Substitutions in a nanobody designed against a Sphingobacterium IPExxxVDY family protein

The target is an IPExxxVDY family protein from Sphingobacterium, possibly a single domain of it: MNNYKIFCLDNSELAQYEAYSKGYRSDIYVLLNGEYYHLYFYNIIRLRQDFDCEFKDYGYFSVEPNLILVKEVKLDFIEKTVQMLISDSYFDRIRPVQIPSHHVEQLQDLI

The starting nanobody, numbered sequentially along its chain, is: DVQLVESGGGLVQPGGSLRLSCAASESVFGPYDMAWYRQGPGEQRELVAVIGYPRSRDYADSVKGRFTISRDNAKNMVYLLMSNLRPEDTAVYYCNRERGEPWGQGTQVTVSS

Co-folded model of the target and the binder:
Amino acid sequence: MNNYKIFCLDNSELAQYEAYSKGYRSDIYVLLNGEYYHLYFYNIIRLRQDFDCEFKDYGYFSVEPNLILVKEVKLDFIEKTVQMLISDSYFDRIRPVQIPSHHVEQLQDLI
Amino acid sequence: DVQLVESGGGLVQPGGSLRLSCAASESVFGPYDMAWYRQGPGEQRELVAVIGYPRSRDYADSVKGRFTISRDNAKNMVYLLMSNLRPEDTAVYYCNRERGEPWGQGTQVTVSS
């Protein structure tokens, strides 16, 4: 029974289509117990593309704890995934982020 | 409210290099993919490069292999390293969040022999 909210910076239909098409979205924030957590969502195709690019230039790809791999980068998959992460106590294992007040005012409900 | 200030432009000969810098007045990188755009004389502004998480990068075909986008989140900086410059790279270069507004003044890059 955790009270939480999920936000993004751009909930327009164009932004949703672009995230699905690119297989990547980095503007997801979860408010849980008074703290904000920043998540990055990838599908496997885009993760492979970014790995190849990073490997070519740097020889590695850093997999951060807040990187979440999903089948499709769509709002319903993101919402269900966040619910499961909360039930698994995932957010106890990552650090919250500080969001400037200006950016907080720009956050939009995911739904 | 976030100020993005471009710098590092100038006059350079073909084949030369420049590094553009984009300074943010506060941290913007957590919520945004950041991009460089350019606008040549009489042309529409076009996307040149995008950098996201952690250094997820996309480039316009015209600059692949010659330009490198990077960022330093601790310093709120985004960079564009341009090498092997060509006359068609002449433009005003702007940084912004992807699909962001408003635009700053930009920094002029002129490639001329």

All structures and outcomes described here are computed predictions, and none is an experimental measurement.

The first variant changes Tyr32 to His and Asp33 to Met in the binder's CDR1. Tyr32 lies against target Leu9 and His103 and hydrogen-bonds to Gln106, while Asp33 hydrogen-bonds to target Tyr24 and Ser26. The variant ranks worse. It cannot be placed reliably on the target, so the cost of each substitution is unknown.

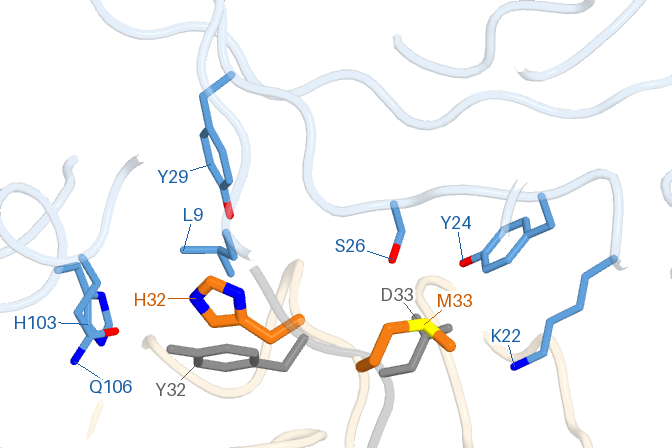
Tyr32 to His and Asp33 to Met near target Leu9, Tyr24, Ser26 and Gln106, with old side chains in gray, new ones in orange and target residues in blue. These views use one predicted model apiece and draw its polar contacts as dashes; the text counts only contacts that most of the models share.

Returning to the start, a variant combines Pro31 to Gly with Asp33 to Glu. Pro31 rests on target Tyr29 and His103, and Asp33 bonds to target Tyr24 and Ser26. Predicted affinity is higher, and both substitutions are carried forward. The Gly31 backbone hydrogen-bonds to target Ser26 and Tyr29, and Glu33 forms a salt bridge with target Lys22 while touching Tyr24. Binder Phe29 gains contact with target Leu9, Tyr29 and Ile99, although binder Tyr32 leaves target His103. Glycine's flexibility and glutamate's longer reach may let the loop settle differently, but their contributions cannot be separated.

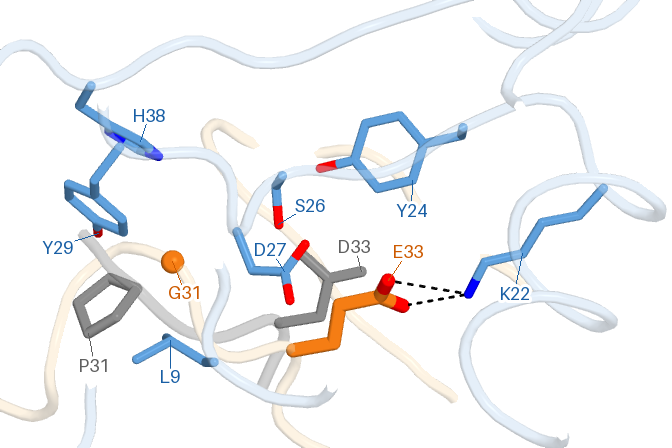
Pro31 to Gly and Asp33 to Glu near target Lys22, Tyr24, Ser26 and Tyr29.

In CDR2, Ser56 to Gly removes a side chain that touches target Tyr24 and hydrogen-bonds to the helical target residues Arg46 and Asp50. This ranks worse than the best design so far. Glycine only grazes these residues, suggesting that the serine hydroxyl, which can both donate and accept hydrogen bonds, suits this pair of opposite charges.

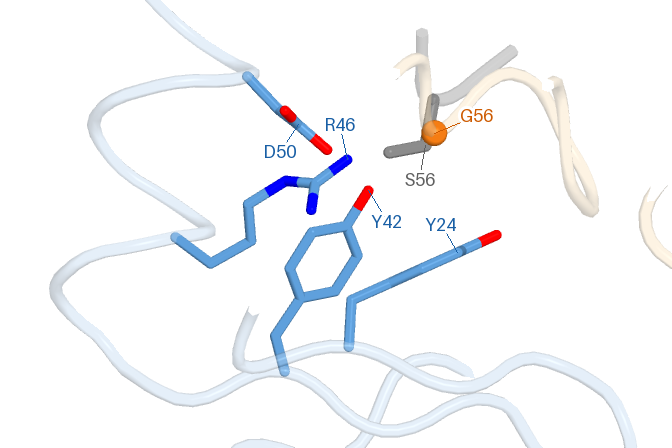
Ser56 to Gly near target Tyr24, Tyr42, Arg46 and Asp50.

Arg99 in CDR3 forms salt bridges with target Asp10 and Glu18 and lies along Leu14 and Ala15. With Arg99 to Asn, predicted affinity is much lower. No dependable binding mode emerges, plausibly because a short, neutral amide can neither span this acidic site nor complement its charge.

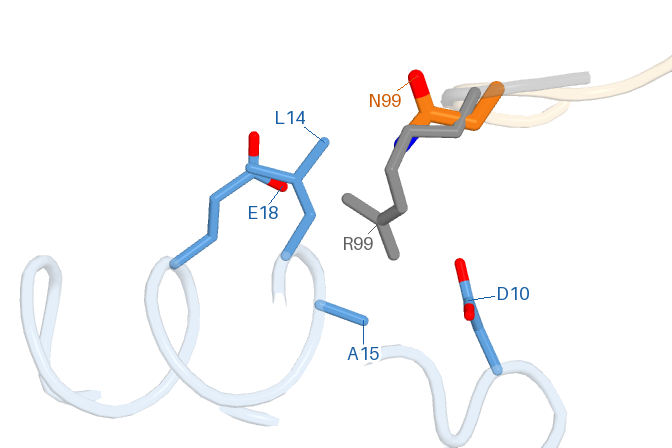
Arg99 to Asn near target Asp10, Leu14, Ala15 and Glu18.

Arg99 to Val puts a small hydrophobic side chain at the same site, between target Asp10 and Glu18. The variant ranks far worse, and its placement is also uncertain. Nonpolar character alone apparently cannot replace arginine's length and charge.

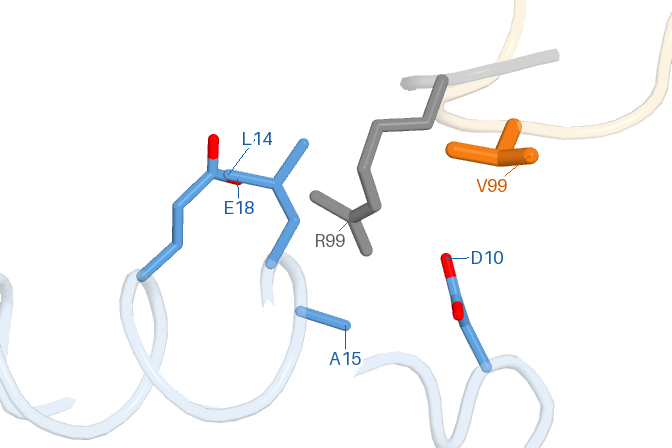
Arg99 to Val, with the variant laid onto the earlier design's pose, near target Asp10, Leu14, Ala15 and Glu18.

Glu98 to Tyr changes the neighboring CDR3 residue, which forms a salt bridge with target Lys22 but sits close to the like charge of target Glu18. The variant ranks better and becomes the best design so far. Tyr98 lies against Glu18 and hydrogen-bonds to it, while binder Glu33 loses contact with target Tyr24. Replacing repulsion with a favorable contact probably outweighs the lost salt bridge.

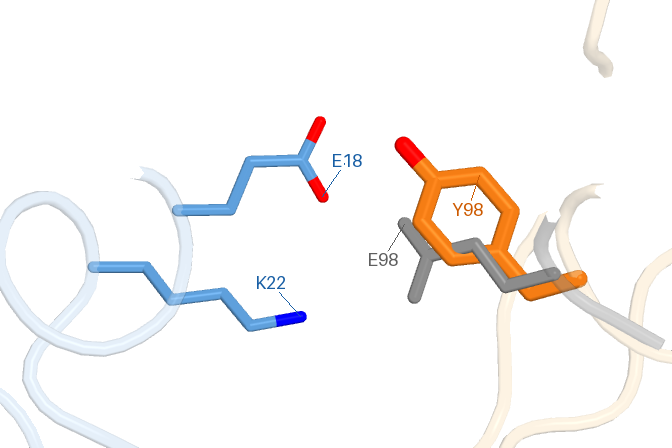
Glu98 to Tyr near target Glu18 and Lys22.

Pro54 in CDR2 rests on Tyr40, in a target strand. Changing Pro54 to Arg gives a far lower predicted affinity. The arginine keeps that contact and adds a salt bridge with target Glu64, so the contacts do not explain the result. The loop may depend on proline's rigidity.

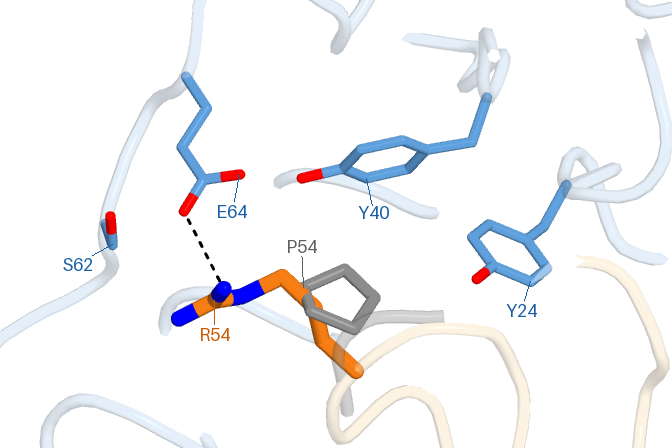
Pro54 to Arg near target Tyr24, Tyr40, Ser62 and Glu64.

Ser56 to Gly is next made in the design carrying Tyr98, where the serine still touches target Tyr24 and bonds to Arg46 and Asp50. It ranks worse here too. Glycine makes only marginal contact, and target Ser26 takes a backbone hydrogen bond from binder Tyr53 in place of binder Gly31. Loss of the hydroxyl is again the likely cause.

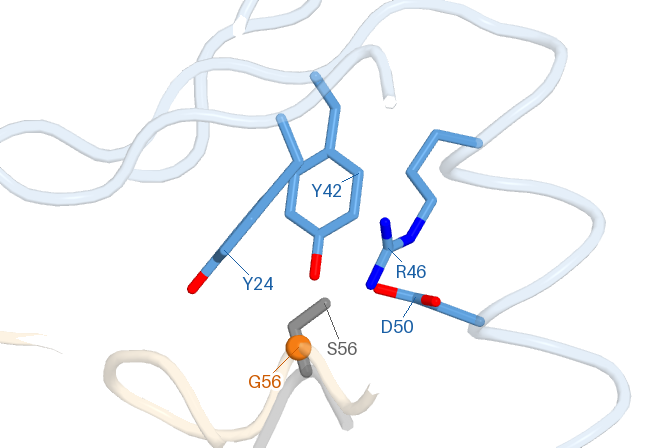
Ser56 to Gly near target Tyr24, Tyr42, Arg46 and Asp50.

Another variant pairs Arg55 to Lys in CDR2 with Arg99 to His in CDR3. Arg55 lies against target Glu54 and Tyr58, forming a salt bridge with the former, while Arg99 touches target Leu14 and pairs with Glu18. Predicted affinity is lower. Lys55 touches target Glu54 and Phe61 and hydrogen-bonds to Ser62, and His99 contacts and hydrogen-bonds to target Glu18. Neither keeps its salt bridge, which may account for the decline, though the two effects are not isolated.

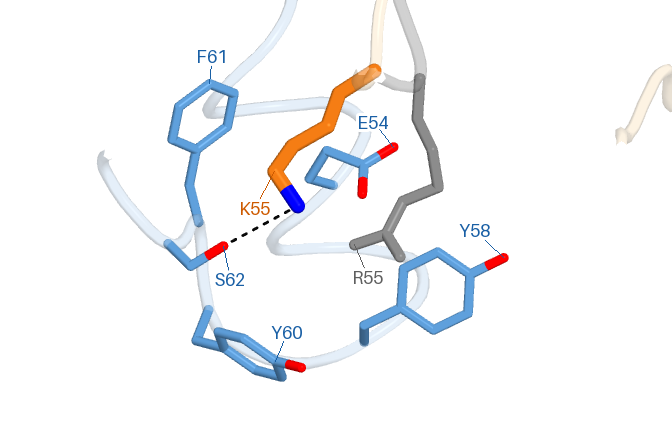
Arg55 to Lys near target Glu54, Tyr58, Phe61 and Ser62.

Gly52 to Ala adds a methyl group where CDR2 just brushes target Tyr24. The result ranks worse. Ala52 makes fuller contact with Tyr24, but the backbone hydrogen bond from binder Gly31 to target Ser26 disappears. Even this small addition may displace the neighboring loop.

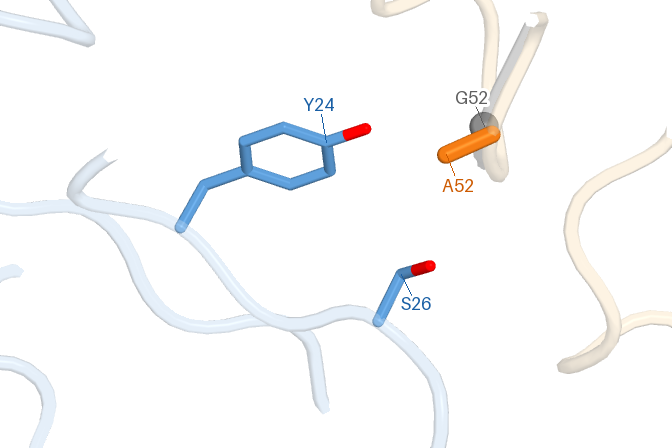
Gly52 to Ala near target Tyr24 and Ser26.

Arg57 to Glu reverses a CDR2 charge. The arginine forms salt bridges with target Glu54 and Asp57, and its backbone hydrogen-bonds to target Arg46. Predicted affinity falls sharply. The variant has no reliable docked position, consistent with repulsion between glutamate and this acidic helical surface.

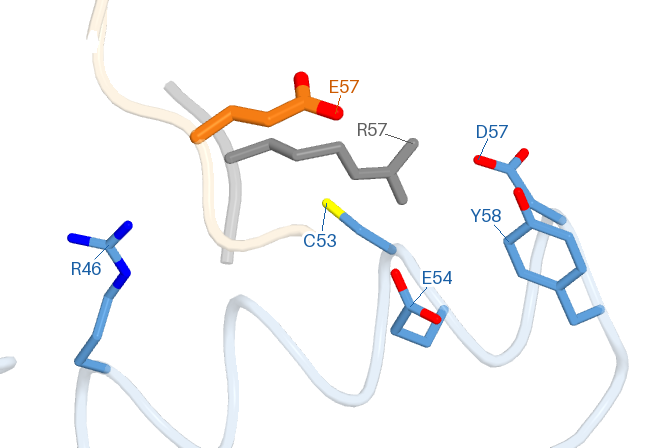
Arg57 to Glu near target Arg46, Glu54, Asp57 and Tyr58.

Pro54 to Thr replaces the ring resting on target Tyr40 with a small polar side chain. This variant ranks worse. Thr54 retains the Tyr40 contact and hydrogen-bonds to target Tyr24 and Tyr42, while binder Arg55 loses its close packing with target Glu54. As with arginine at this position, added polar contacts may not compensate for a less constrained loop.

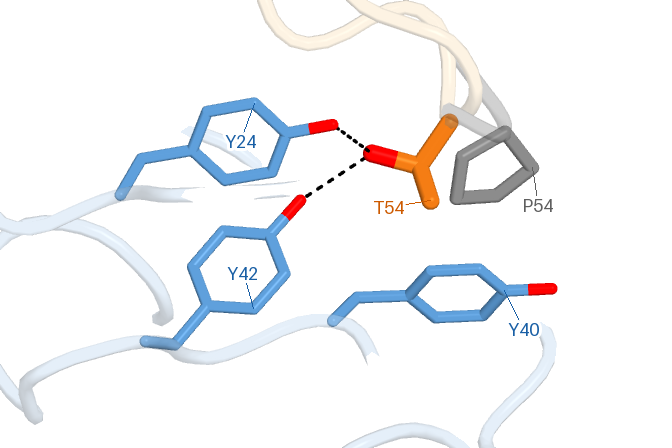
Pro54 to Thr near target Tyr24, Tyr40 and Tyr42.

Arg97 in CDR3 has only a glancing contact with target Gln106. With Arg97 to Gln, predicted affinity is lower. The glutamine makes no consistent contact with the target, and so small a change in contacts leaves the result largely unexplained.

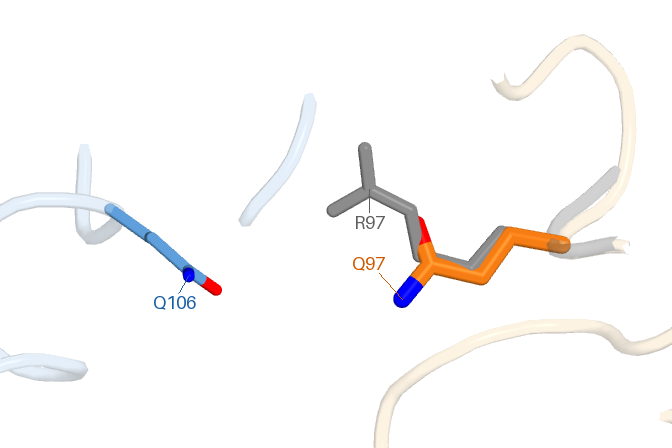
Arg97 to Gln near target Gln106.

The next variant combines Ser27 to Leu in CDR1 with Ser56 to His in CDR2. Ser27 grazes target His103, and Ser56 touches target Tyr24 and bonds to Arg46 and Asp50. It ranks far worse. Leu27 only skims target His103 and Gln106, while His56 touches all of the serine's partners but hydrogen-bonds only to Asp50. CDR1 also shifts: binder Val28 takes over target Leu9 and Tyr29, the binder Glu26 backbone bonds to target Gln106, and binder Phe29 loses target Leu9, Tyr29 and Ile99. Displacement of Phe29, crowding at position 56, or both could be responsible.

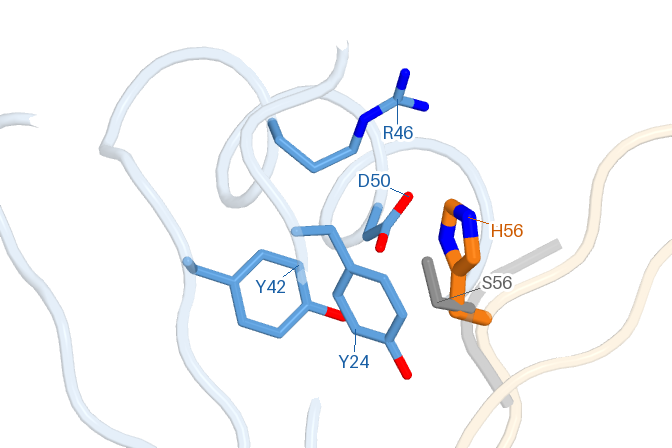
Ser56 to His near target Tyr24, Tyr42, Arg46 and Asp50.

Gly30 to Ile adds a branched side chain where CDR1 lightly touches the target strand residues Tyr29 and His38. Predicted affinity is essentially unchanged, and the substitution is not kept. Ile30 lies against His38, so there seems to be room here, but the contact brings no evident benefit.

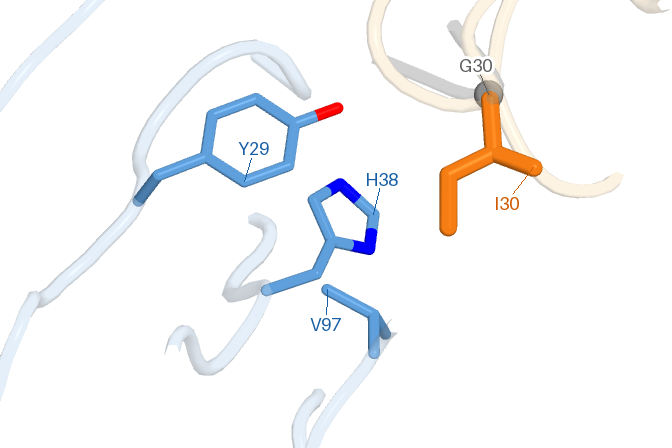
Gly30 to Ile near target Tyr29, His38 and Val97.

Binder Phe29 occupies a largely hydrophobic patch formed by target Leu9, Tyr29, Ile99, His103, Gln106 and Leu107. Phe29 to His ranks worse. The histidine touches and hydrogen-bonds to target Tyr29 but gives up the rest of the patch, which probably suits a larger, less polar ring.

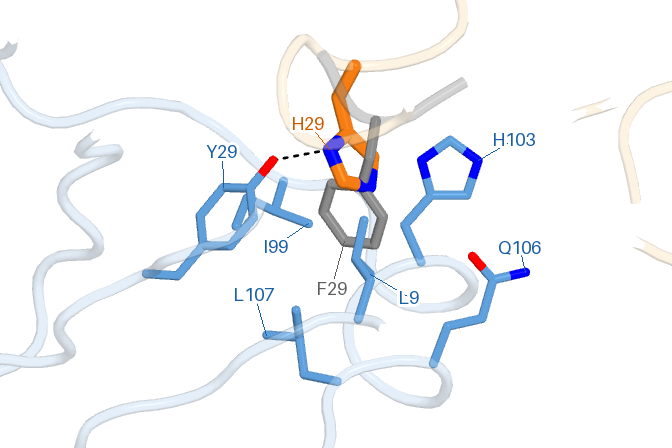
Phe29 to His near target Leu9, Tyr29, Ile99, His103, Gln106 and Leu107.

Gly30 to Leu returns to the glycine that brushes target Tyr29 and His38. Predicted affinity is higher, making this the best design so far. Leu30 touches the same residues just as lightly, so contacts do not explain the gain. An effect on loop conformation is possible, and since isoleucine gives no benefit, side-chain shape may matter more than hydrophobicity.

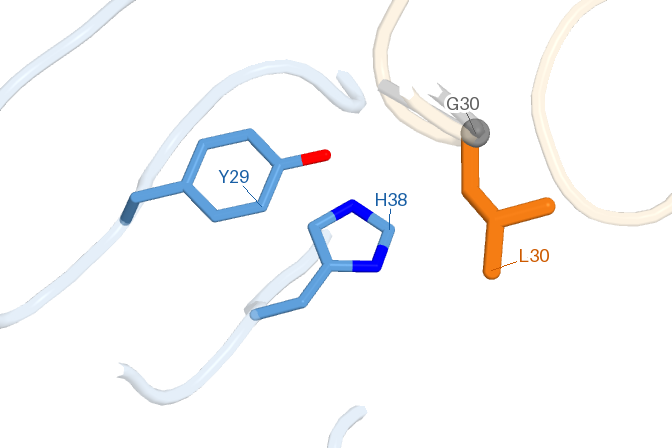
Gly30 to Leu near target Tyr29 and His38.

Gly31 to Pro and Glu33 to Asp together restore the starting residues at these positions. The Gly31 backbone bonds to target Ser26 and Tyr29, and Glu33 pairs with target Lys22. The variant ranks far worse. Pro31 touches target His38, Asp33 bonds to target Ser26, and binder Phe29 loses target Leu9, Tyr29 and Ile99. A salt bridge from binder Asp58 to target Lys22 and a hydrogen bond from binder Arg97 to target Gln106 do not compensate. This supports the idea that Gly31 and Glu33, as a pair, help seat Phe29.

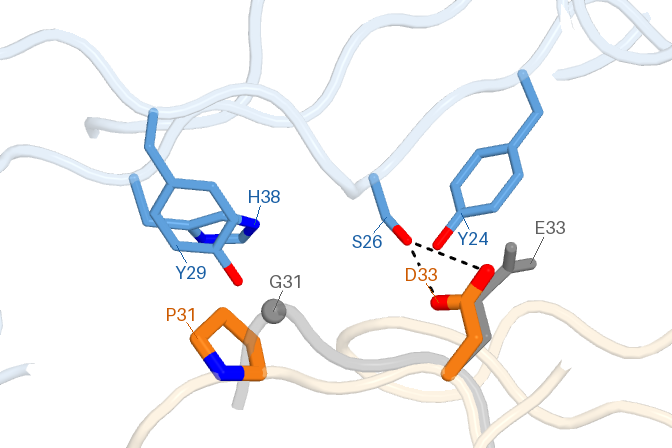
Gly31 to Pro and Glu33 to Asp, with the old binder laid onto the new pose, near target Tyr24, Ser26, Tyr29 and His38.

The best design overall carries Gly30 to Leu, Pro31 to Gly, Asp33 to Glu and Glu98 to Tyr. It ranks far better than the start and has a confidently predicted interface. Its sequence is: DVQLVESGGGLVQPGGSLRLSCAASESVFLGYEMAWYRQGPGEQRELVAVIGYPRSRDYADSVKGRFTISRDNAKNMVYLLMSNLRPEDTAVYYCNRYRGEPWGQGTQVTVSS

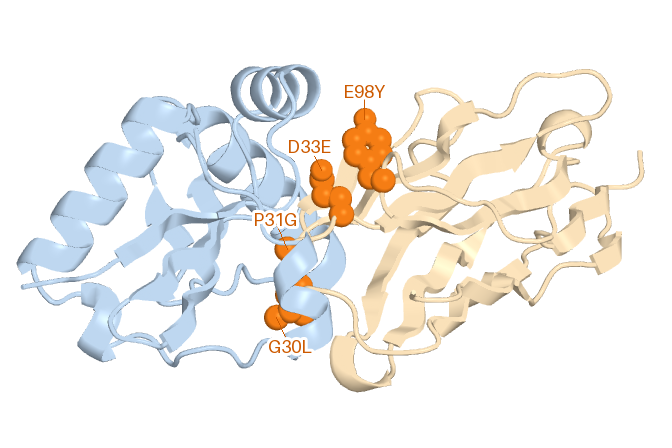
The whole final complex, with the target in pale blue, the binder in pale orange and side chains that differ from the start as orange spheres.

Against this target, the predictions favor a CDR1 that places Phe29 on the hydrophobic patch around target Leu9, Tyr29 and Ile99. They favor Gly31 and Glu33 together, offering backbone hydrogen bonds to target Ser26 and Tyr29 and a salt bridge to Lys22, with leucine at binder position 30. Binder Tyr32 and Tyr53 supply further packing and hydrogen bonds, although neither is tested alone.

In CDR2, the predictions favor Gly52 beside target Tyr24, a rigid Pro54 on target Tyr40, and the small hydroxyl of Ser56 between target Arg46 and Asp50. The target's acidic sites are best matched by arginine, at binder position 57 for Glu54 and Asp57 and at position 99 for Asp10 and Glu18. Binder Arg55 and Arg97 are also worth retaining, on less direct evidence, and position 98 does better with a neutral tyrosine than with glutamate. The predictions disfavor negative charge facing these acidic sites, short neutral replacements for Arg99, and substitutions that add a local contact while disturbing the CDR1 backbone bonds or the seating of Phe29.